# A nanobody against a mixed hydrophobic and acidic site on a DUF1877 protein

A site that mixes hydrophobic side chains with carboxylates makes competing demands on a binder. Nonpolar surface favors burial, whereas acidic groups are costly to strip of water unless they receive a hydrogen bond or countercharge. The target here, a DUF1877 domain-containing protein, presented such a site to a 113-residue nanobody. All structures and binding outcomes below were computed, and none was measured in an assay.

Target sequence: MGNLYDYYAAADDAQALGIFEDGRVDDRFGTVGLKGVDPFALLGAIEAALTGVPEEQVEAAPRFCELLSDPHHEGHWLVSLTDTLRDALALAGSSRLEEAASAWTLTEDGAGHDAELIADFLERLADLARDAGQCGLYCGISL

Starting nanobody: QVQLQESGGGLVQPGGSLRLSCAASGTSSMRYFLGWYRQAPGKERELVASIISLRNLYYAESVEGRFTISRDNVKNTLYLQMNSLKPEDTAMYYCRDKRHGSWGQGTQVTVSS

Modelled complex:
Amino acid sequence: MGNLYDYYAAADDAQALGIFEDGRVDDRFGTVGLKGVDPFALLGAIEAALTGVPEEQVEAAPRFCELLSDPHHEGHWLVSLTDTLRDALALAGSSRLEEAASAWTLTEDGAGHDAELIADFLERLADLARDAGQCGLYCGISL
Amino acid sequence: QVQLQESGGGLVQPGGSLRLSCAASGTSSMRYFLGWYRQAPGKERELVASIISLRNLYYAESVEGRFTISRDNVKNTLYLQMNSLKPEDTAMYYCRDKRHGSWGQGTQVTVSS
Repeated sequence: MGNLYDYYAAADDAQALGIFEDGRVDDRFGTVGLKGVDPFALLGAIEAALTGVPEEQVEAAPRFCELLSDPHHEGHWLVSLTDTLRDALALAGSSRLEEAASAWTLTEDGAGHDAELIADFLERLADLARDAGQCGLYCGISL
Repeated sequence: QVQLQESGGGLVQPGGSLRLSCAASGTSSMRYFLGWYRQAPGKERELVASIISLRNLYYAESVEGRFTISRDNVKNTLYLQMNSLKPEDTAMYYCRDKRHGSWGQGTQVTVSS
């Protein structure tokens, strides 16, 4: 079984957890999925590229991939995304997202991945961010 | 494909310390979704400690405060520092890269007088 990463919006952490614990990752805004690439490997670099903030500083932010679910449920976790990333994605044009995806594939974490597939994912995540407005973004992890 | 190799096990007296190492070979960096497990004879393999992400660590209640999981990105190595060892810590210890489903071969830890 392949690793699955499902992104969705929720009004707050409590709602996000409720959706996650019920096994439903689809609510008002739908779900954006990505196989085989986890948020820790990808989203720090993407936020850094879109904002100009160094990746190490992005990854140090409290909300960057903050674990919200019970850590005992191995391979089945819920993490938050930063509001900064949500807002940056919502404002990004397609060329910015394509450039960020391509740059990521040149890193150690991105090596061997298809830049077009990553760019397509980023476009879908950006659409979710635009639709979500001020709602938080979250990633359900299934290893 | 990731290959994992544990080392650092041995025989130690109660109250002693050991540091287990897990070296990865292959193309992937050992950064997150990593764990140490142990299996005593006749028992199921249990999670001892894990790194879910850089800031999200987990410890089984039985080892909390005594064991510390860590990693070294440069050496691509996962560690388990085990202090204040007790006879009930005796087990074969395995590392795992949960992202790839990979296991190491195991290293034996025996705590006995």

Numbering runs sequentially along each chain and follows no antibody scheme. All replacements were in the binder, and each step was applied to the best design so far.

## CDR1 and CDR3 near target D38

In the starting model, binder F33 lay against target D38, F40, W77, I141 and L143. Binder Y32 stood beside it, and arginines from CDR1 and CDR3 paired with nearby target aspartates.

Step 1 replaced R with F at position 31, Y with H at 32, Y with N at 58 and R with S at 99. What these replacements did, in essence, was sharply reduce predicted binding. Binder R31 and R99 had formed salt bridges with target D109 and D38, respectively, while binder Y32 and Y58 had hydrogen-bonded to target D38 and H72. The variant could not be placed reliably on the target. Disturbing these polar anchors together may have been too costly, and the starting design was retained.

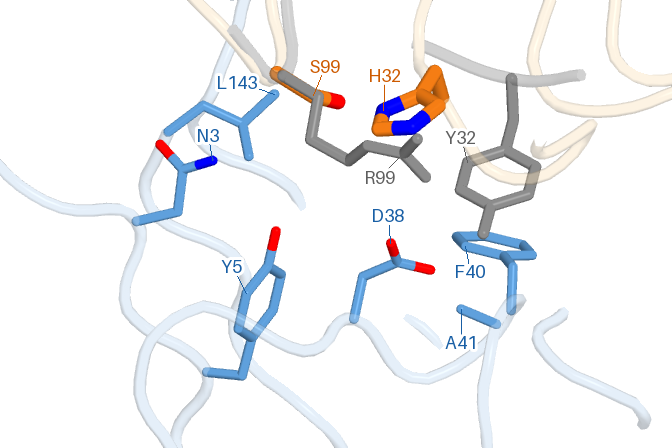
Y to H at 32 and R to S at 99, overlaid on the earlier pose near target D38 and F40, with old side chains gray, new ones orange and target residues blue. Here and below, any dashes link polar atoms that lie close in one sampled model; the discussion ignores those that don't recur across predictions.

Step 2 changed only Y to F at position 32. With this variant, binding was expected to stay about level with the best design so far. Binder F32 still touched target F40 but lost the tyrosine's hydrogen bonds to target D38 and the A41 backbone. Binder I52 also left target P71, and binder R55 lost its bond to the target F64 backbone. The hydroxyl thus appeared to offer little net benefit, perhaps because its bonds merely repaid the cost of desolvation. The replacement was not kept.

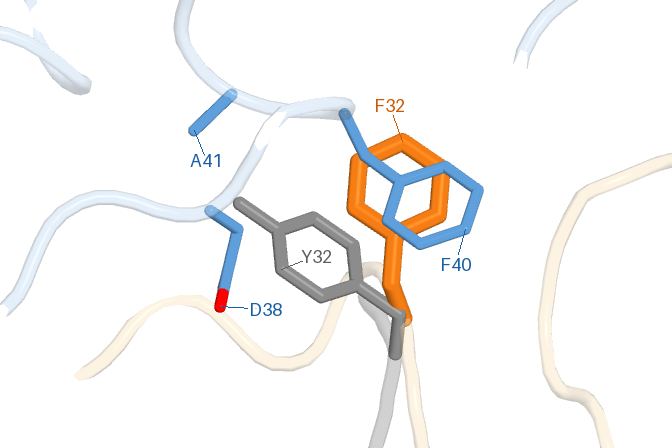
Y to F at 32, beside target D38, F40 and A41.

## CDR2 along target A61 to H72

Step 3 changed T to N at position 27, R to Y at 55, Y to N at 58 and R to E at 99. The resulting complex was predicted to be much weaker than that of the best design so far, and its geometry was uncertain. Binder T27 had made no stable contact, but binder R55 had hydrogen-bonded to the backbone of target A61, P62 and F64, a pattern that tyrosine could hardly reproduce. Glutamate at 99 also put a negative charge where arginine had paired with target D38. Either could have contributed, and the set was discarded.

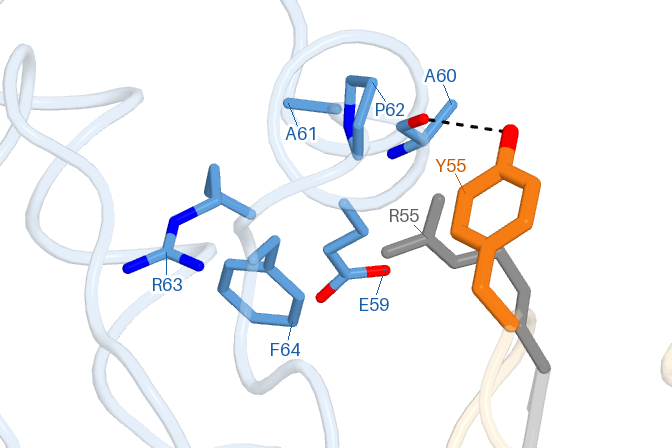
R to Y at 55, with target residues E59 through F64.

Step 4 changed Y to A at position 32, F to I at 33, R to H at 55 and Y to Q at 58. Compared with the best design so far, this set was predicted to reduce affinity greatly, and it was dropped. No dependable binding geometry emerged. The binder lost the rings that had covered target F40, W77 and P71, and histidine lacked arginine's reach toward the target backbone around P62. Reduced burial was a plausible cause, although no single replacement could be blamed.

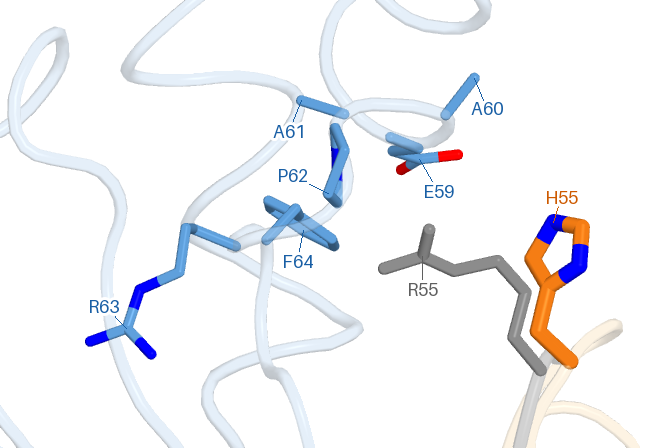
R to H at 55, overlaid on the earlier pose beside target E59 through F64.

Step 5 changed R to I at position 31, Y to R at 32, I to M at 52 and R to L at 55. The predicted effect was a large loss of binding, again without a settled orientation. The new aliphatic side chains at 31 and 55 could not supply the arginines' bonds to target D109 and the backbone around P62. Charge was also introduced beside target F40, and flexible methionine replaced the isoleucine that had touched target P71 and W77. The starting design remained the best.

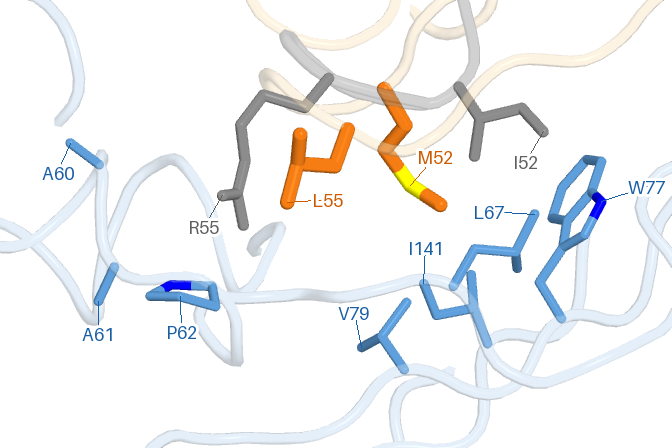
R to L at 55 and I to M at 52, near target P62, L67 and W77.

Step 6 changed R to N at position 31, I to V at 52, N to P at 56 and Y to F at 58. Binding was expected to fall far below that of the best design so far, and the variant was set aside. No trustworthy model showed its contacts. Chemically, it gave up the charge facing target D109, some bulk against target P71 and W77, and the hydroxyl available to target H72. Proline may also have constrained CDR2 next to target L67.

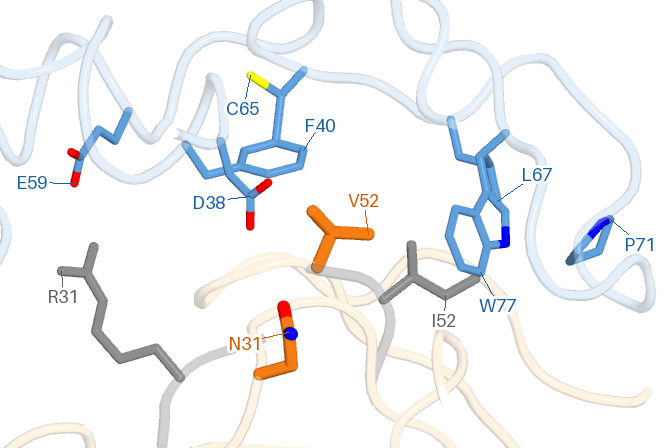
I to V at 52 and R to N at 31, with target D38, F40, P71 and W77.

Step 7 changed N to L at position 56 alone. The modelled complex bound less tightly than the best design so far, so asparagine stayed. Binder N56 had rested against target L67, seemingly a suitable partner for leucine, yet the variant had no well-defined placement. The contacts did not explain the loss; asparagine may have supported the loop's shape.

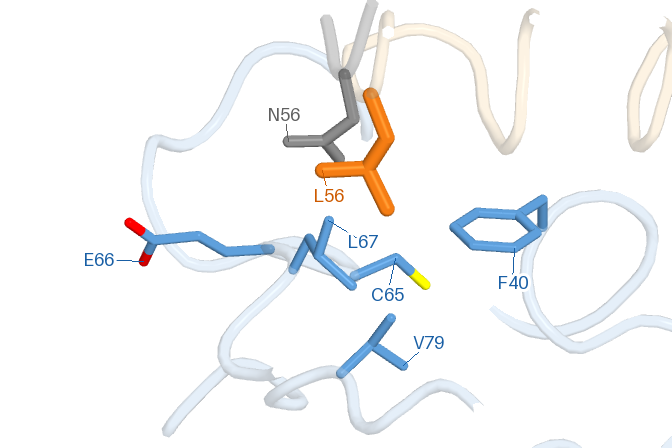
N to L at 56, near target C65, E66 and L67.

## The aromatic surface at target F40 and W77

Step 8 changed R to Y at position 31, Y to N at 58, K to L at 98 and R to L at 99. Relative to the best design so far, these replacements were predicted to enhance affinity, and all were carried forward. Binder Y31 exchanged the salt bridge to target D109 for a hydrogen bond and added packing against target F40 and A41. Binder L98 met target E74 and W77, which lysine had only grazed. Binder L99 gave up the bridge to target D38 but covered target F40 and W77 and kept its backbone bond to target N3. Binder N58 retained target P71 and lost H72.

The nanobody also shifted, bringing binder S53 into hydrogen bonds with target E66 and the L67 backbone, while binder F33 left target D38 and L143. Better burial of the target's aromatics probably outweighed the lost salt bridges. Asparagine at 58 had also appeared in steps 1 and 3, so those losses could not simply be assigned to it.

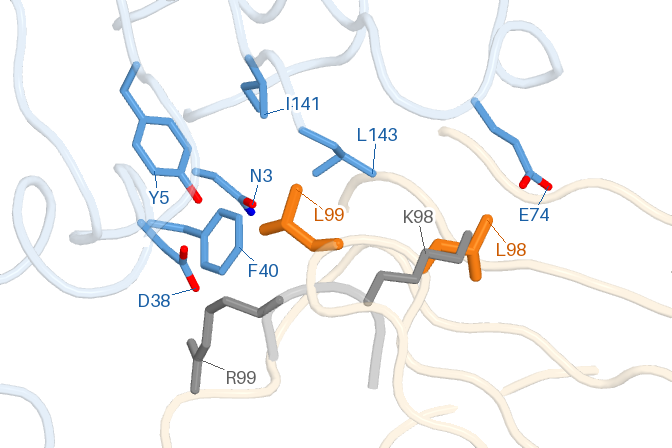
R to L at 99 and K to L at 98, near target N3, D38, F40 and E74.

Step 9 revisited Y to F at position 32. Its effect in this background was to boost predicted binding, and the variant became the best design so far. In the shifted complex, binder Y32 had touched only target F40, without its original hydrogen bonds. Phenylalanine reached target F64 and C65 as well. Binder Y31 gained packing and a hydrogen bond with target E59 while losing packing against D109. Unlike in step 2, the hydroxyl had no target partner to lose, which may explain why removing it now helped.

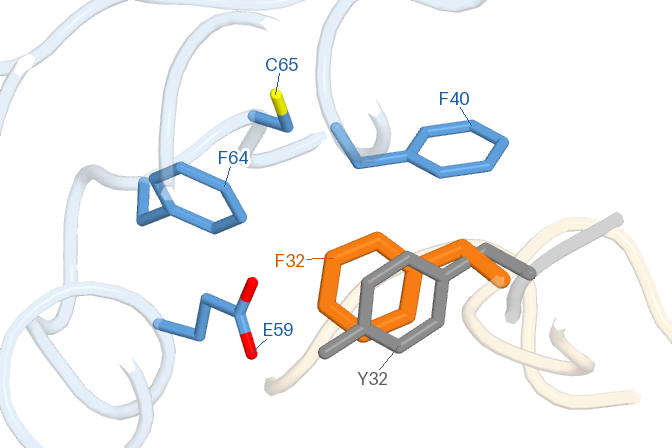
Y to F at 32, among target F40, E59, F64 and C65.

## CDR1 and CDR2 around target E59, E66 and D109

Step 10 changed F to R at position 32, S to G at 53, L to N at 54 and H to R at 100. This variant was expected to bind much more weakly than the best design so far and was not adopted. Binder R32 lay against target F40, E59 and F64, placing charge on a largely nonpolar patch, and binder Y31 lost target F40 and E59. Glycine abandoned the serine's bonds to target E66 and L67. Binder N54 traded packing on target A60 for a bond to the A61 backbone, and binder R100 formed a salt bridge with target D38, but these gains apparently could not compensate.

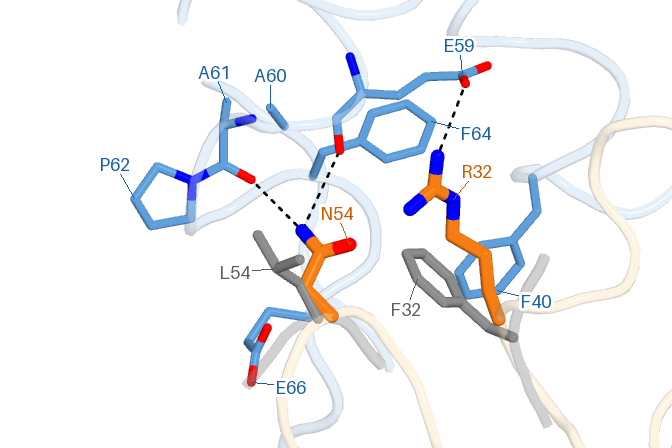
F to R at 32 and L to N at 54, with target F40, E59, A61 and F64.

Step 11 changed I to G at position 52, S to P at 53, L to R at 54 and R to K at 55. The complex was computed to be far weaker than that of the best design so far, which was retained. The original stretch had fitted against target L67, E66, A60 and P62, whereas the variant's position could not be established. Glycine removed a packing side chain, and proline removed both a hydroxyl and a backbone NH. Together they may have reshaped CDR2.

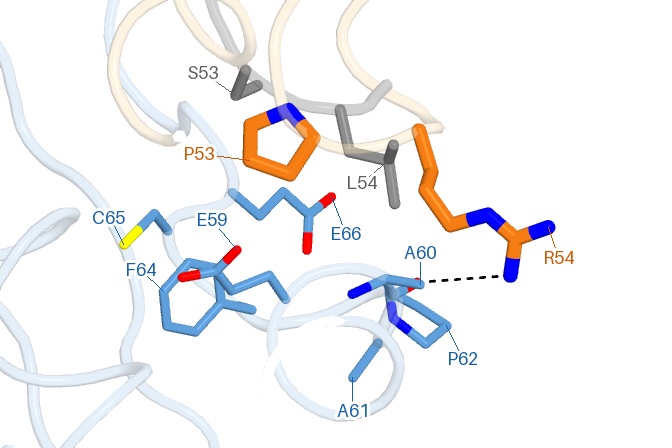
L to R at 54 and S to P at 53, along target E59 through E66.

Step 12 changed Y to R at position 31, F to M at 33, S to M at 53 and L to T at 98. Against the best design so far, the set was predicted to lower affinity markedly, and it was discarded. The binder moved, and its R31 recovered the salt bridge to target D109 at the expense of contact with F40 and E59. Binder M33 kept target W77 but lost F40, V79 and I141, while binder T98 stayed on W77. Binder M53 reached target I141 in place of E66 and L67. The restored charge pair seemed a poor exchange for the lost packing and hydrogen bonds.

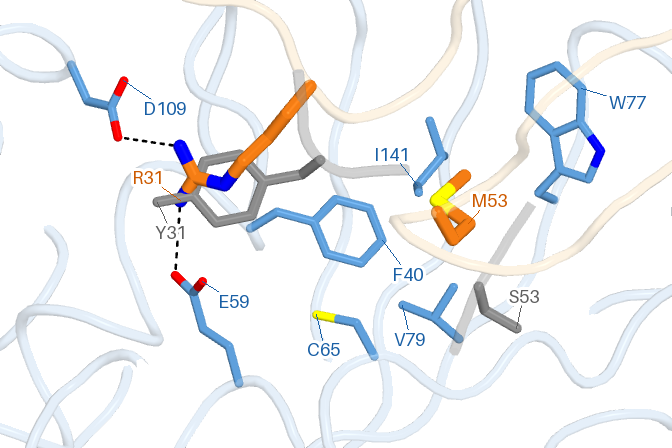
S to M at 53 and Y to R at 31, with target F40, E59, D109 and I141.

Step 13 changed S to L at position 29 alone. This caused a steep drop in predicted binding, and serine was kept. Binder S29 had hydrogen-bonded to target D109, and the variant gave no credible bound arrangement. Leucine could not donate that side-chain bond, and its bulk may have crowded the carboxylate or distorted CDR1.

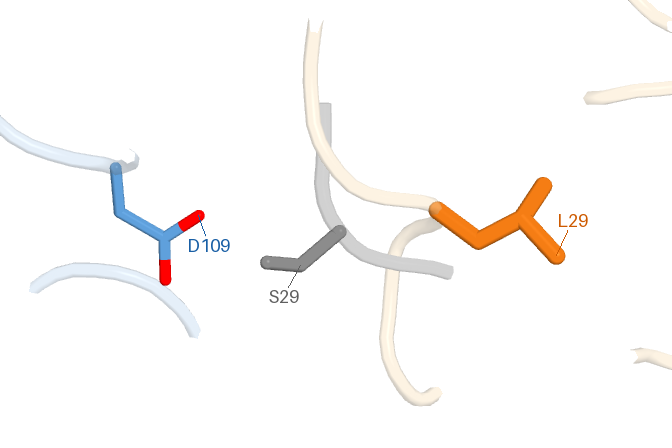
S to L at 29, overlaid on the earlier pose beside target D109.

## The rim at target D38, P71 and E74

Step 14 changed I to L at position 52, L to I at 57, H to R at 100 and G to Q at 101. Binding was expected to increase over the best design so far, and all the replacements were carried forward. Binder L52 kept target L67 and added P71, while binder F33 also gained L67. Binder R100 turned a hydrogen bond with target D38 into a salt bridge, and binder Q101 reached target L143. Position 57 made no lasting contact before or after. The set appeared to extend the interface while sparing its core, though individual contributions were unresolved. Arginine at 100 had not been enough to rescue step 10.

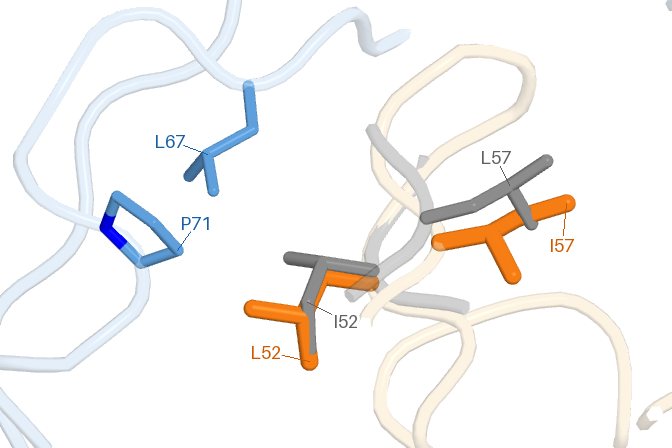
I to L at 52 and L to I at 57, with target L67 and P71.

Step 15 changed S to Y at position 29, S to G at 53, R to P at 96 and R to L at 100. The modelled complex bound far less tightly than the best design so far and was not kept. Binder S29 by now only brushed target D109, as did its replacement. Binder P96 and L100 lost the salt bridges to target E74 and D38, and glycine again forfeited the bonds to target E66 and L67. Binder Y31 and F33 both left target F40, suggesting that the peripheral polar contacts had helped hold the aromatic core in register.

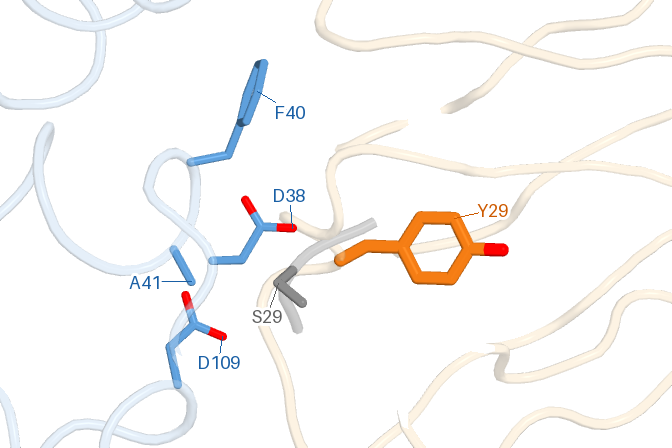
S to Y at 29, near target D38, F40, A41 and D109.

## The whole interface

The best design overall came from step 14 and combined the replacements of steps 8, 9 and 14. It was predicted to bind far better than the starting nanobody, and its interface was modelled with confidence.

Final nanobody: QVQLQESGGGLVQPGGSLRLSCAASGTSSMYFFLGWYRQAPGKERELVASILSLRNINYAESVEGRFTISRDNVKNTLYLQMNSLKPEDTAMYYCRDLLRQSWGQGTQVTVSS

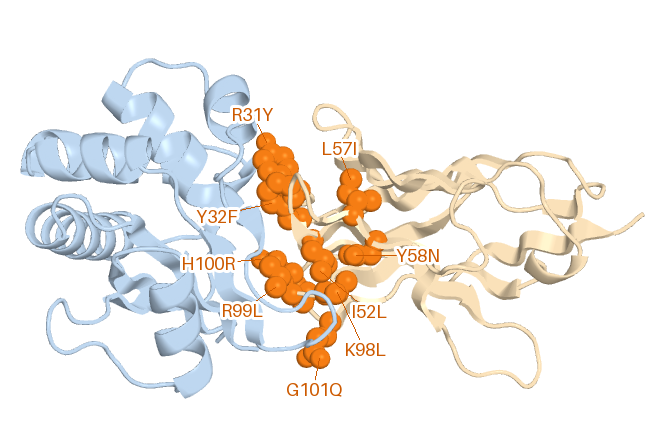
The final complex, with the target pale blue, the binder pale orange and side chains that differ from the start as orange spheres.

## What this target wants from a binder

The predictions favored a hydrophobic center made of binder Y31, F32 and F33 around target F40, L98 and L99 over target W77, and L52 against target L67 and P71. Among these, only phenylalanine at 32 was tested alone, and it helped only once the shifted binder could bring it against target F64 and C65.

Around that center, the predictions favored polar partners for the target's acids: binder Y31 for E59, S53 for E66, R96 and framework Y37 for E74, and R100 for D38. Small hydroxyl side chains suited the approach to target D109, which bonded to binder S29 in one model and S28 in the final one.

Leucine at binder position 29 or 56 was unfavorable on its own. Arginine at 32 and replacements of F33, S53 or R55 occurred only in unfavorable combinations, so they warrant caution without individual blame. Overall, the predictions favored covering the target's aromatics with nonpolar side chains and keeping salt bridges at the rim, where they did not displace that packing.